Target, a YCII-related domain-containing protein from Microbacterium: MTGEVEENAGMMQFDDLVFVRLIRVADRPTLDAAEGTRVQDAHLAYIHELWRRGVLIAAGPVDDGGEVVGISVMTCPMEEARVLVAADPGVQAGRFTPELTAWQVPAGMLVGGPGVPPRSVAEVLGNS

Starting antibody Fv, with VH and VL each numbered sequentially: VH: QVQLQESGGGLVNLGGSMTLSCVASGFRLNFNLFSWVRQTPEKTLELVAAILPGFDIIYYPDTLKGRVTISRDNAKKTLYLQMSSLNFEDTALYYCARNHQGKAGLEYWGQGTTVTVSS VL: DIELTQSPPSLPVSLGDQVSISCRSSQSYDESDELAIPHWYLQKPGQSPKLVIYKVSERLSGVPDRFSGSGSGTDFTLKISRVAAEDLGLYFCSQIVLLEETFGSGTKLEIK

Modelled complex:
């Protein structure tokens, strides 16, 4: 049927994203609140910087009892994403390891909103 | 509406252990500061433990470290406090409390559950 | 660790009196840093504590304007301009750094 061939020639456009899961390191030591907060602050500041640069459009913690402790969505190419997530202070401190998955969505279906990610634990608590 | 209800108090032997529960309703546990605060018979308030569940950050006072554990079960909307090696100074009314989202201290408090340590 | 010294331990009053409760901290509060943030709680007889004043001087919604908080550095004050019966109870100052909250020793506001 020629009509379907012509409509198939107008294929839908997709955005290439990177879906990042941060996986809890097994047997990681418990940090006291001051050190845990310092590491978390560094991680939050890094995520904020990635967002400010336009390479990250969503990030948030996961606390469901499983091994995933965070999810992010990045808009840069996979090879750049690998370099960027490896530099995460939380990854560097051995708190979690990243798993990256190439993810396609219909173009424009997932875009960054007006929300600004926090820079610190104090900002999350409303203390700053 | 936000409600917190503690349970699990009672009489415990010197050197024993306890587990307290705090059931939360009207909100999610994640991304809020929760604290266990106790009130002694002399009416002194003391922080026992605090948790920020979404970031897995936990605080214990130095005097309680090693014998206190705070935890949560998000599916049950329940916070737990476990204490071991109980002594007479642990006799108190134990409150579960949550910060006001945004900028306040501990705005939401439960009714408390009493723990009495005896020999 | 923060130490909070609260005075007086007991405040006998007549209704309508103006009263002040003092709190002194071992750790200074700086509004620009918002570290060691001071709060005030009231525990009425038979009730759980309730937050009255946060961040030195900000009243929680529903708290009457006869309550005022002030202070800077290490010295903080709660003032009640016209004590009403519903204001009686046990007052605590507190200070929080990250997850660590410290409470003052308490002030009992009671009828003479």
């Amino acid at each position: 049927m020629t009509g379907e061939v012509e409509e198939n020639a107008g294929m839908m456009q997709f955005d290439d994203l990177v879906f990042v899961r941060l996986i809890r390191v097994a047997d990681r030591p418990t940090l006291d609140a001051a050190e845990g907060t310092r590491v978390q602050d560094a991680h939050l500041a890094y995520i904020h910087e990635l967002w400010r640069r336009g390479v990250l459009i969503a990030a948030g913690p996961v606390d469901d009892g499983g091994e995933v402790v965070g999810i992010s969505v990045m808009t840069c190419p996979m090879e750049e994403a690998r370099v960027l997530v490896a530099a995460d202070p939380g990854v560097q401190a051995g708190r979690f390891t990243p798993e990256l998955t190439a993810w396609q969505v219909p173009a424009g279906m997932l875009v960054g909103g007006p929300g600004v990610p926090p820079r610190s634990v104090a900002e999350v608590l409303g203390n700053s | 509406q936000v409600q917190l209800q503690e349970s699990g108090g009672g009489l415990v032997n010197l050197g024993g252990s306890m587990t307290l529960s705090c059931v939360a309703s009207g909100f999610r546990l994640n991304f809020n500061l929760f604290s266990w605060v106790r009130q002694t018979p002399e009416k002194t308030l003391e922080l026992v433990a605090a948790i920020l569940p979404g970031f897995d950050i936990i605080y214990y006072p130095d005097t309680l470290k090693g014998r206190v554990t705070i935890s949560r079960d998000n599916a049950k909307k329940t916070l737990y406090l476990q204490m071991s090696s109980l002594n007479f100074e642990d006799t108190a009314l134990y409150y579960c409390a949550r910060n006001h989202q945004g900028k306040a201290g501990l705005e939401y408090w439960g009714q408390g559950t009493t723990v009495t340590v005896s020999s | 660790d923060i130490e909070l010294t609260q005075s007086p331990p007991s405040l006998p009053v007549s209704l309508g009196d103006q009263v002040s409760i003092s709190c002194r901290s071992s750790q200074s509060y700086d509004e620009s840093d918002e570290l060691a943030i001071p709060h005030w709680y009231l525990q009425k007889p038979g009730q759980s504590p309730k937050l009255v004043i946060y961040k030195v001087s900000e009243r929680l919604s529903g708290v009457p304007d006869r309550f005022s908080g002030s202070g800077s550095g290490t010295d903080f004050t709660l003032k009640i301009s016209r004590v009403a019966a519903e204001d009686l109870g046990l007052y605590f100052c507190s200070q929080i750094v990250l997850l660590e909250e410290t409470f003052g020793s308490g002030t009992k506001l009671e009828i003479k």

All structures and binding effects described here were predicted by computation, and none was measured in a laboratory.

## Variant 1: VH P53I/D56N/Y59R

In the starting design, the first parent, VH D56 formed salt bridges with target R24 and R28. VH Y59 rested against target A33, and VH P53 grazed target D63. Replacing all three made the predicted hold on the target far looser, so the parent stayed.

No reliable pose emerged to show the new contacts. Removing an acid and adding an arginine plausibly made the loop a poor partner for the target's arginines.

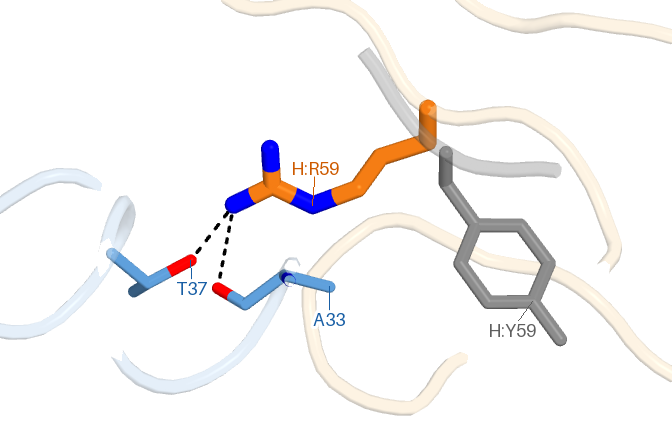
VH Y59R near target A33 and T37, with the old side chain in gray, the new one in orange and target residues in blue. Throughout, dashed lines are the polar contacts of just the one model drawn; the description keeps to bonds found in a majority of the models.

## Variant 2: VH G54A and VL E34Y

VH G54 lightly touched target P61 and D63, while VL E34 lay against target N127 and S128 and hydrogen-bonded to the latter's backbone. The pair of replacements was predicted to enhance affinity, and this variant became the parent.

VH A54 settled against target P61, VL Y34 met target T37, and VH F55 gained contact with target V121. The added methyl may have filled a small gap beside the proline, though neither replacement was tested alone.

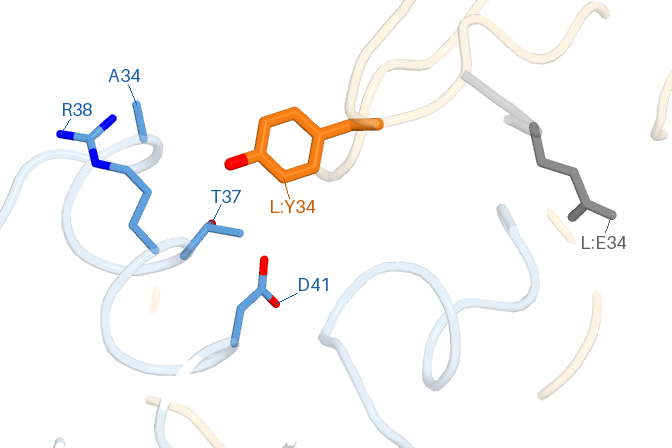
VL E34Y near target A34, T37, R38 and D41, with the old binder laid onto the new pose.

## Variant 3: VH L52Y/F55M and VL L35I

VH F55 nestled among target Q40, L44, P61, V121 and V124. VH L52 leaned on target L125, and VL L35 brushed target N127. Built into the parent, the replacements loosened predicted binding and were dropped.

VH Y52 reached target V124 as well as L125, but VH M55 contacted only target Q40 and F96, and VL I35 had no steady partner. The flexible methionine probably could not fill the ring's place on this largely hydrophobic patch.

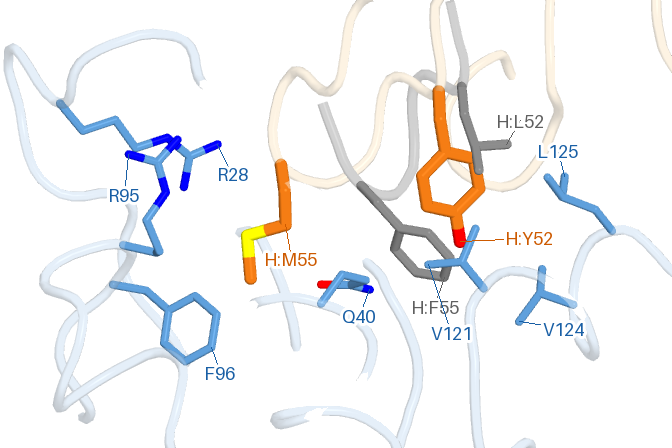
VH F55M/L52Y with target residues including Q40, F96, V121, V124 and L125.

## Variant 4: VH F31L/D56E/Q101N

VH F31 sat against target P61, VH D56 paired with target R24 and R28, and VH Q101 made no lasting contact. The replacements yielded a binder expected to grip more firmly, and all three were carried forward.

VH E56 kept both salt bridges and also lay along target R24. VH L31 only grazed target P61, and VH N101 remained unengaged. Glutamate's extra reach may have suited the arginines, although its effect was not isolated.

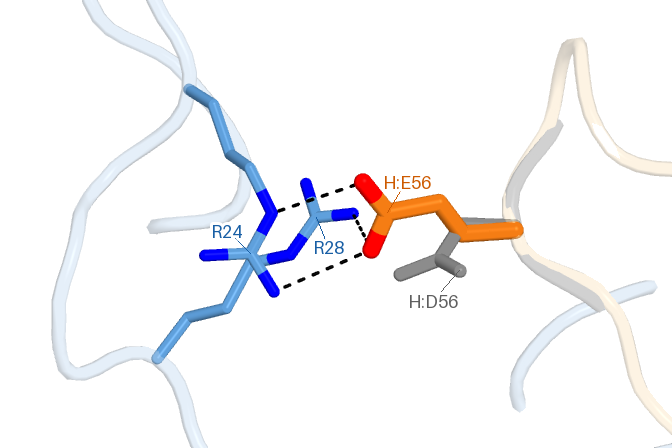
VH D56E with target R24 and R28.

## Variant 5: VH L52R and VL L35G/L98I

These three leucines had separate partners: VH L52 met target L125, VL L98 met target T37, and VL L35 skimmed target N127. When they were replaced, predicted binding was greatly weakened, and the parent was kept.

The complex could not be modelled with confidence. One likely problem was the charged arginine facing target L125, where it could lose hydration without gaining a suitable partner.

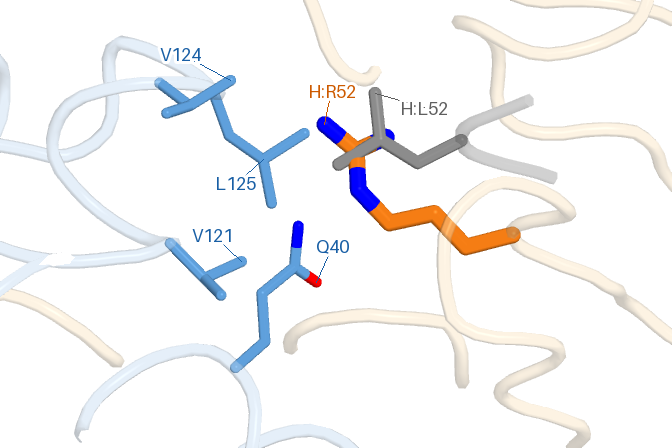
VH L52R with target Q40, V121, V124 and L125.

## Variant 6: VH F55W/N99Q

VH F55 occupied the patch around target L44, V121 and V124, while VH N99 just reached target L125. With both replaced, the computed hold was neither tighter nor looser, and the parent stayed.

VH W55 kept the old ring's partners except target P61, and VH Q99 hydrogen-bonded to the backbone of target L125. Elsewhere, VL Y34 gained packing against target A122, while VH E56 lost its packing against target R24. The patch appeared to accept a larger aromatic ring.

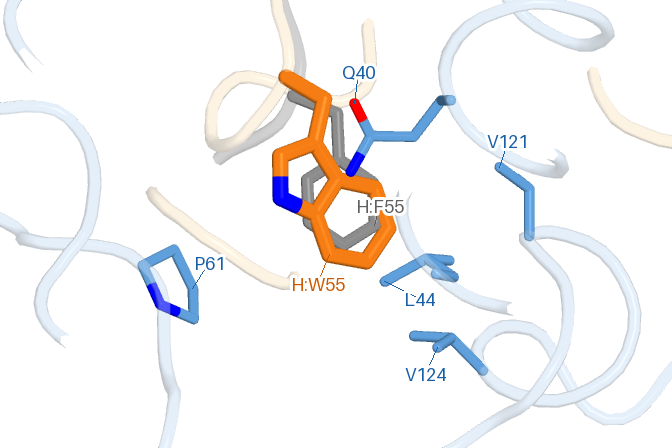
VH F55W with target Q40, L44, P61, V121 and V124.

## Variant 7: VH I57L and VL S32D/Y34E

VH I57 lay against target A33, G36 and Q40. VL S32 had no steady contact, and VL Y34 by now only brushed target A122. The variant was predicted to be affinity-neutral and was not retained.

VH L57 shifted to target G36, T37 and V121, VL E34 returned to target N127 and S128, and VL D32 stayed free. VL K55 lost a hydrogen bond to the backbone of target G126. The tolerated reversion hinted that VL Y34 was dispensable.

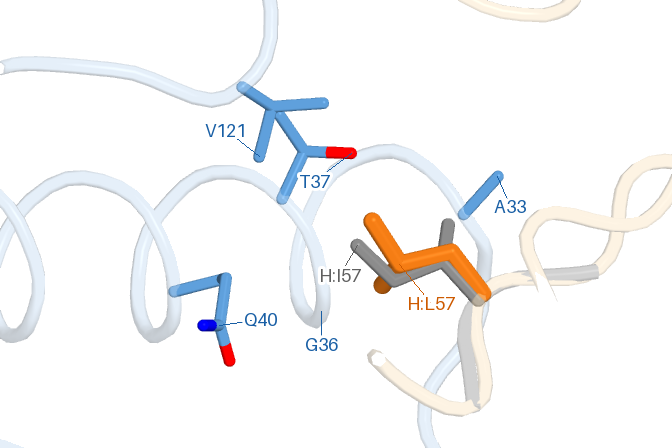
VH I57L with target A33, G36, T37, Q40 and V121.

## Variant 8: VH P53E/N99L

Both old residues made only glancing contacts, VH P53 with target D63 and VH N99 with target L125. Engineered into the parent, the replacements loosened modelled binding and were discarded.

VH L99 still only grazed target L125, but VH E53 put a negative charge close to target D63. Repulsion between the two acids was the likeliest explanation.

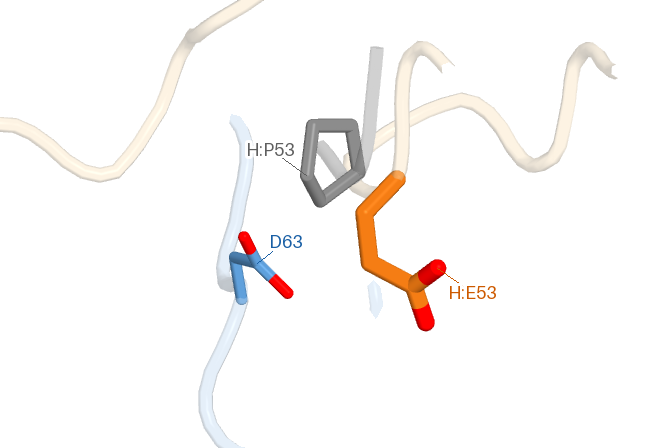
VH P53E with target D63.

## Variant 9: VH E56Y/I58S/A104S

VH E56 held the salt bridges to target R24 and R28. VH I58 lightly touched target A33, as VH A104 did target L125 and G126. The resulting binder was predicted to grip far less firmly, so the parent remained.

VH Y56 lay against target R24 and V69. New backbone hydrogen bonds linked it to target L31, and VH S58 to target L31 and A33. VH S104 stayed peripheral, and VL K55 lost its bond to target G126. The new contacts apparently could not make up for the missing salt bridges.

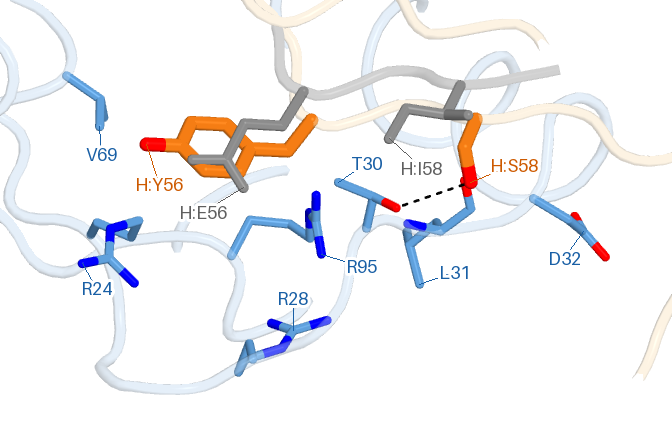
VH E56Y/I58S with target residues including R24, R28, L31 and V69.

## Variant 10: VH L33Y/G102H and VL Y34Q

All three sites were loosely engaged: VH L33 with target L125, VH G102 with target V124 through G126, and VL Y34 with target A122. When the replacements were introduced, predicted binding was essentially unchanged, and none was kept.

VH Y33 pressed against target L125, VH H102 remained marginal, and VL Q34 found no stable partner. Any gain may have been offset as VH E56 lost its packing against target R24 and VL K55 its bond to target G126.

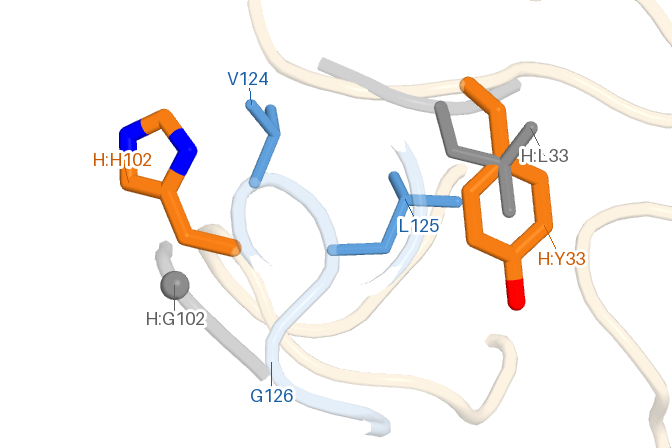
VH G102H/L33Y with target V124, L125 and G126.

## Variant 11: VH F55V and VL Y34L/L98G

VH F55 covered its hydrophobic patch, VL L98 rested on target T37, and VL Y34 skimmed target A122. Their replacement left the predicted hold far looser, and the parent stayed.

VH V55 kept only target Q40, adding a hydrogen bond from its backbone to target R95. VL G98 lost target T37 and merely grazed L125, while VL L34 met target N127. Shrinking two interface side chains at once probably removed too much buried surface.

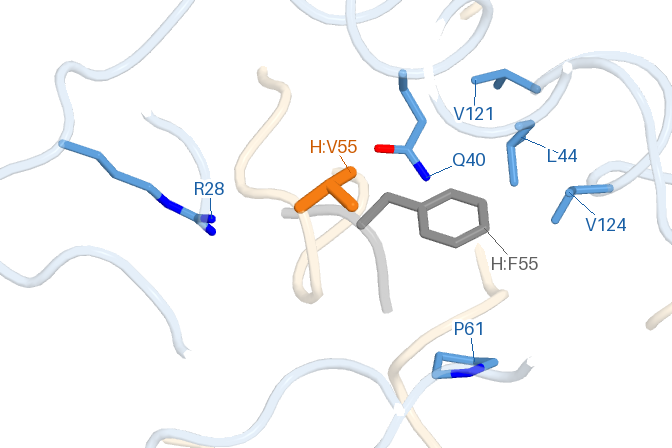
VH F55V with target residues including Q40, L44, P61, V121 and V124.

## Variant 12: VH Y59T and VL K55N

VH Y59 covered target A33, and VL K55 hydrogen-bonded to the backbone of target G126. The variant was computed to reduce affinity and was set aside.

VH T59 and VL N55 each kept only faint contact with the old partner, although VL L98 picked up target A34. Both new side chains may have been too short. Since the lysine's bond had also vanished in neutral variants, the lost tyrosine was the stronger suspect.

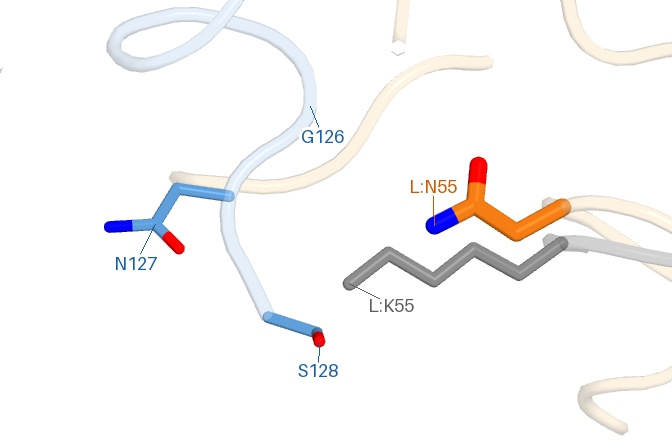
VL K55N with target G126, N127 and S128.

## Variant 13: VH P53N/K103T and VL Y34E

VH K103 shared a backbone-to-backbone hydrogen bond with target L125. VH P53 grazed target D63, and VL Y34 grazed target A122. Placed in the parent, the replacements preserved predicted binding and were not adopted.

VH N53 hydrogen-bonded to target D63, VH T103 lost the backbone bond, and VL E34 had no steady contact. One bond may have balanced the other, and a neutral amide seemed easier to accommodate beside target D63 than the earlier glutamate.

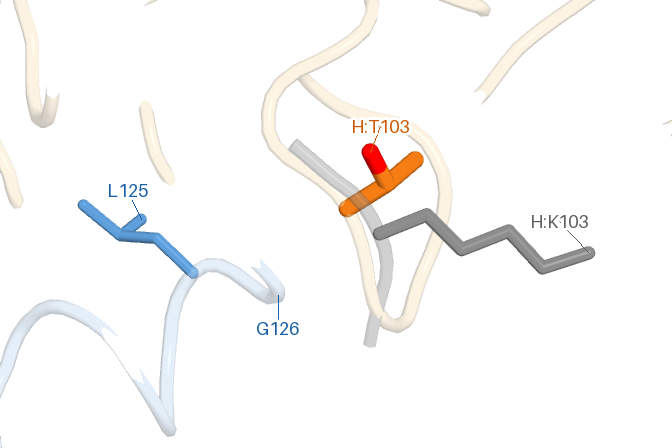
VH K103T with target L125 and G126.

## Variant 14: VH I57L

This time the only residue replaced was VH I57, which lay along a target helix at A33, G36 and Q40. The result was a binder expected to grip about as firmly as the parent, so isoleucine stayed.

Leucine again contacted target G36, T37 and V121, and VL K55 again lost its bond to target G126. This surface appeared to accept either branching pattern in a nonpolar side chain of that size.

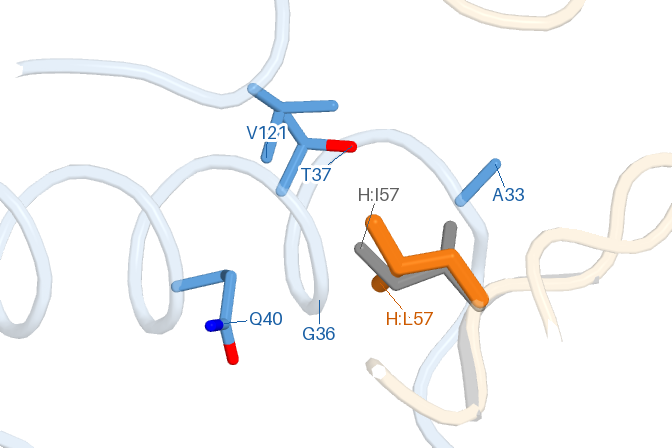
VH I57L beside target A33, G36, T37, Q40 and V121.

## Variant 15: VH N99Q and VL L35I/L99Y

VH N99 brushed target L125, VL L35 brushed target N127, and VL L99 had no steady partner. When these replacements entered the parent, predicted binding improved, and all three were carried forward.

VL Y99 lay against target A33, T37 and V121 and hydrogen-bonded to T37. VH Q99 hydrogen-bonded to target N127, while VL I35 made no lasting contact. Tyrosine, offering both a ring and a hydroxyl, was a plausible contributor, but no variant isolated it.

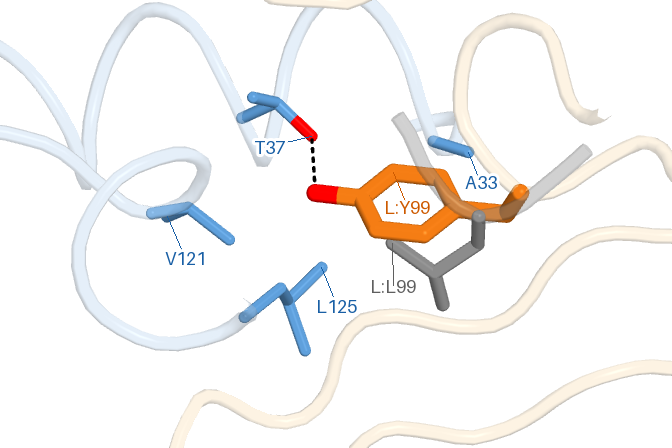
VL L99Y with target A33, T37, V121 and L125.

## Variant 16: VH N30G/F55W

VH N30 hydrogen-bonded to the backbone of target V62 and leaned on D63, while VH F55 contacted target Q40, L44, V121 and V124. The replacements made the modelled hold neither tighter nor looser, and the parent was kept.

VH W55 retained the same partners, but VH G30 only grazed target D63. The framework may have compensated, since VH R72 gained a salt bridge to that aspartate and VH N74 a hydrogen bond to its backbone.

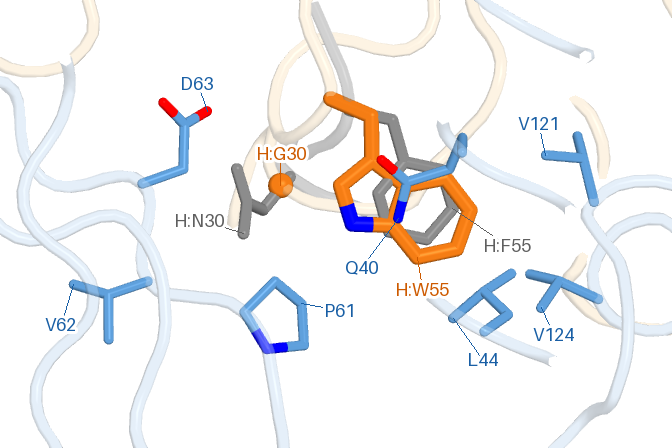
VH F55W/N30G with target residues including Q40, L44, V62, D63 and V124.

## Variant 17: VH L52I

VH L52 sat against target L125. Its replacement by isoleucine, with nothing else changed, was predicted to enhance affinity and was kept.

VH I52 still contacted target L125. Nearby, VH I57 regained target G36, and VH E56 lost its packing against target R24. The different branching may have seated the loop better, but the contacts did not clearly explain the gain.

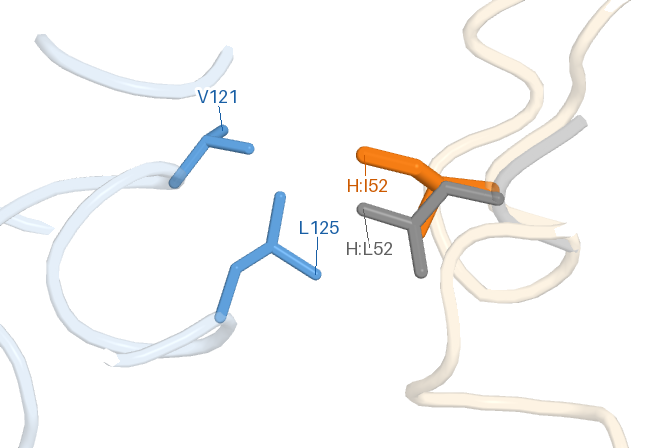
VH L52I with target V121 and L125.

## What this target wants from a binder

Variant 17 was the best design overall, with predicted binding far better than at the start and a confidently modelled interface. It carried VH F31L/L52I/G54A/D56E/N99Q/Q101N and VL E34Y/L35I/L99Y.

Final sequence: VH: QVQLQESGGGLVNLGGSMTLSCVASGFRLNLNLFSWVRQTPEKTLELVAAIIPAFEIIYYPDTLKGRVTISRDNAKKTLYLQMSSLNFEDTALYYCARQHNGKAGLEYWGQGTTVTVSS VL: DIELTQSPPSLPVSLGDQVSISCRSSQSYDESDYIAIPHWYLQKPGQSPKLVIYKVSERLSGVPDRFSGSGSGTDFTLKISRVAAEDLGLYFCSQIVLYEETFGSGTKLEIK

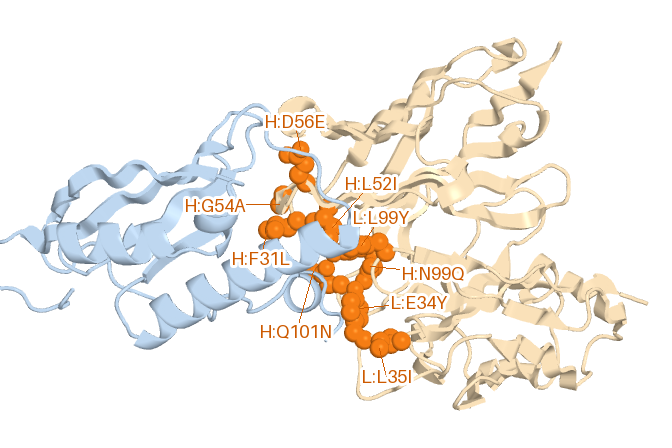
The whole final complex, with the target in pale blue, the binder in pale orange and side chains that differ from the start as orange spheres.

The predictions favored an interface centered on the second binding loop of VH. That meant an aromatic ring at VH 55 against target Q40, V121 and V124, and an acid at VH 56 for target R24 and R28. Around these, they favored isoleucine at VH 52 against target L125, isoleucine or leucine at VH 57, and probably tyrosine at VH 59 over target A33.

Other favored residues arrived in combinations, so their individual value was less certain: VH A54 against target P61, VH Q99 bonding to target N127, and VL Y99 bonding to target T37. VL 34 accepted several side chains.

The predictions argued against losing the acid at VH 56, or placing an acid at VH 53 or an arginine at VH 52. They also disfavored variants that removed the ring at VH 55 or VH 59, or the side chain at VL 98. Each of these warnings was inferred from variants with several replacements.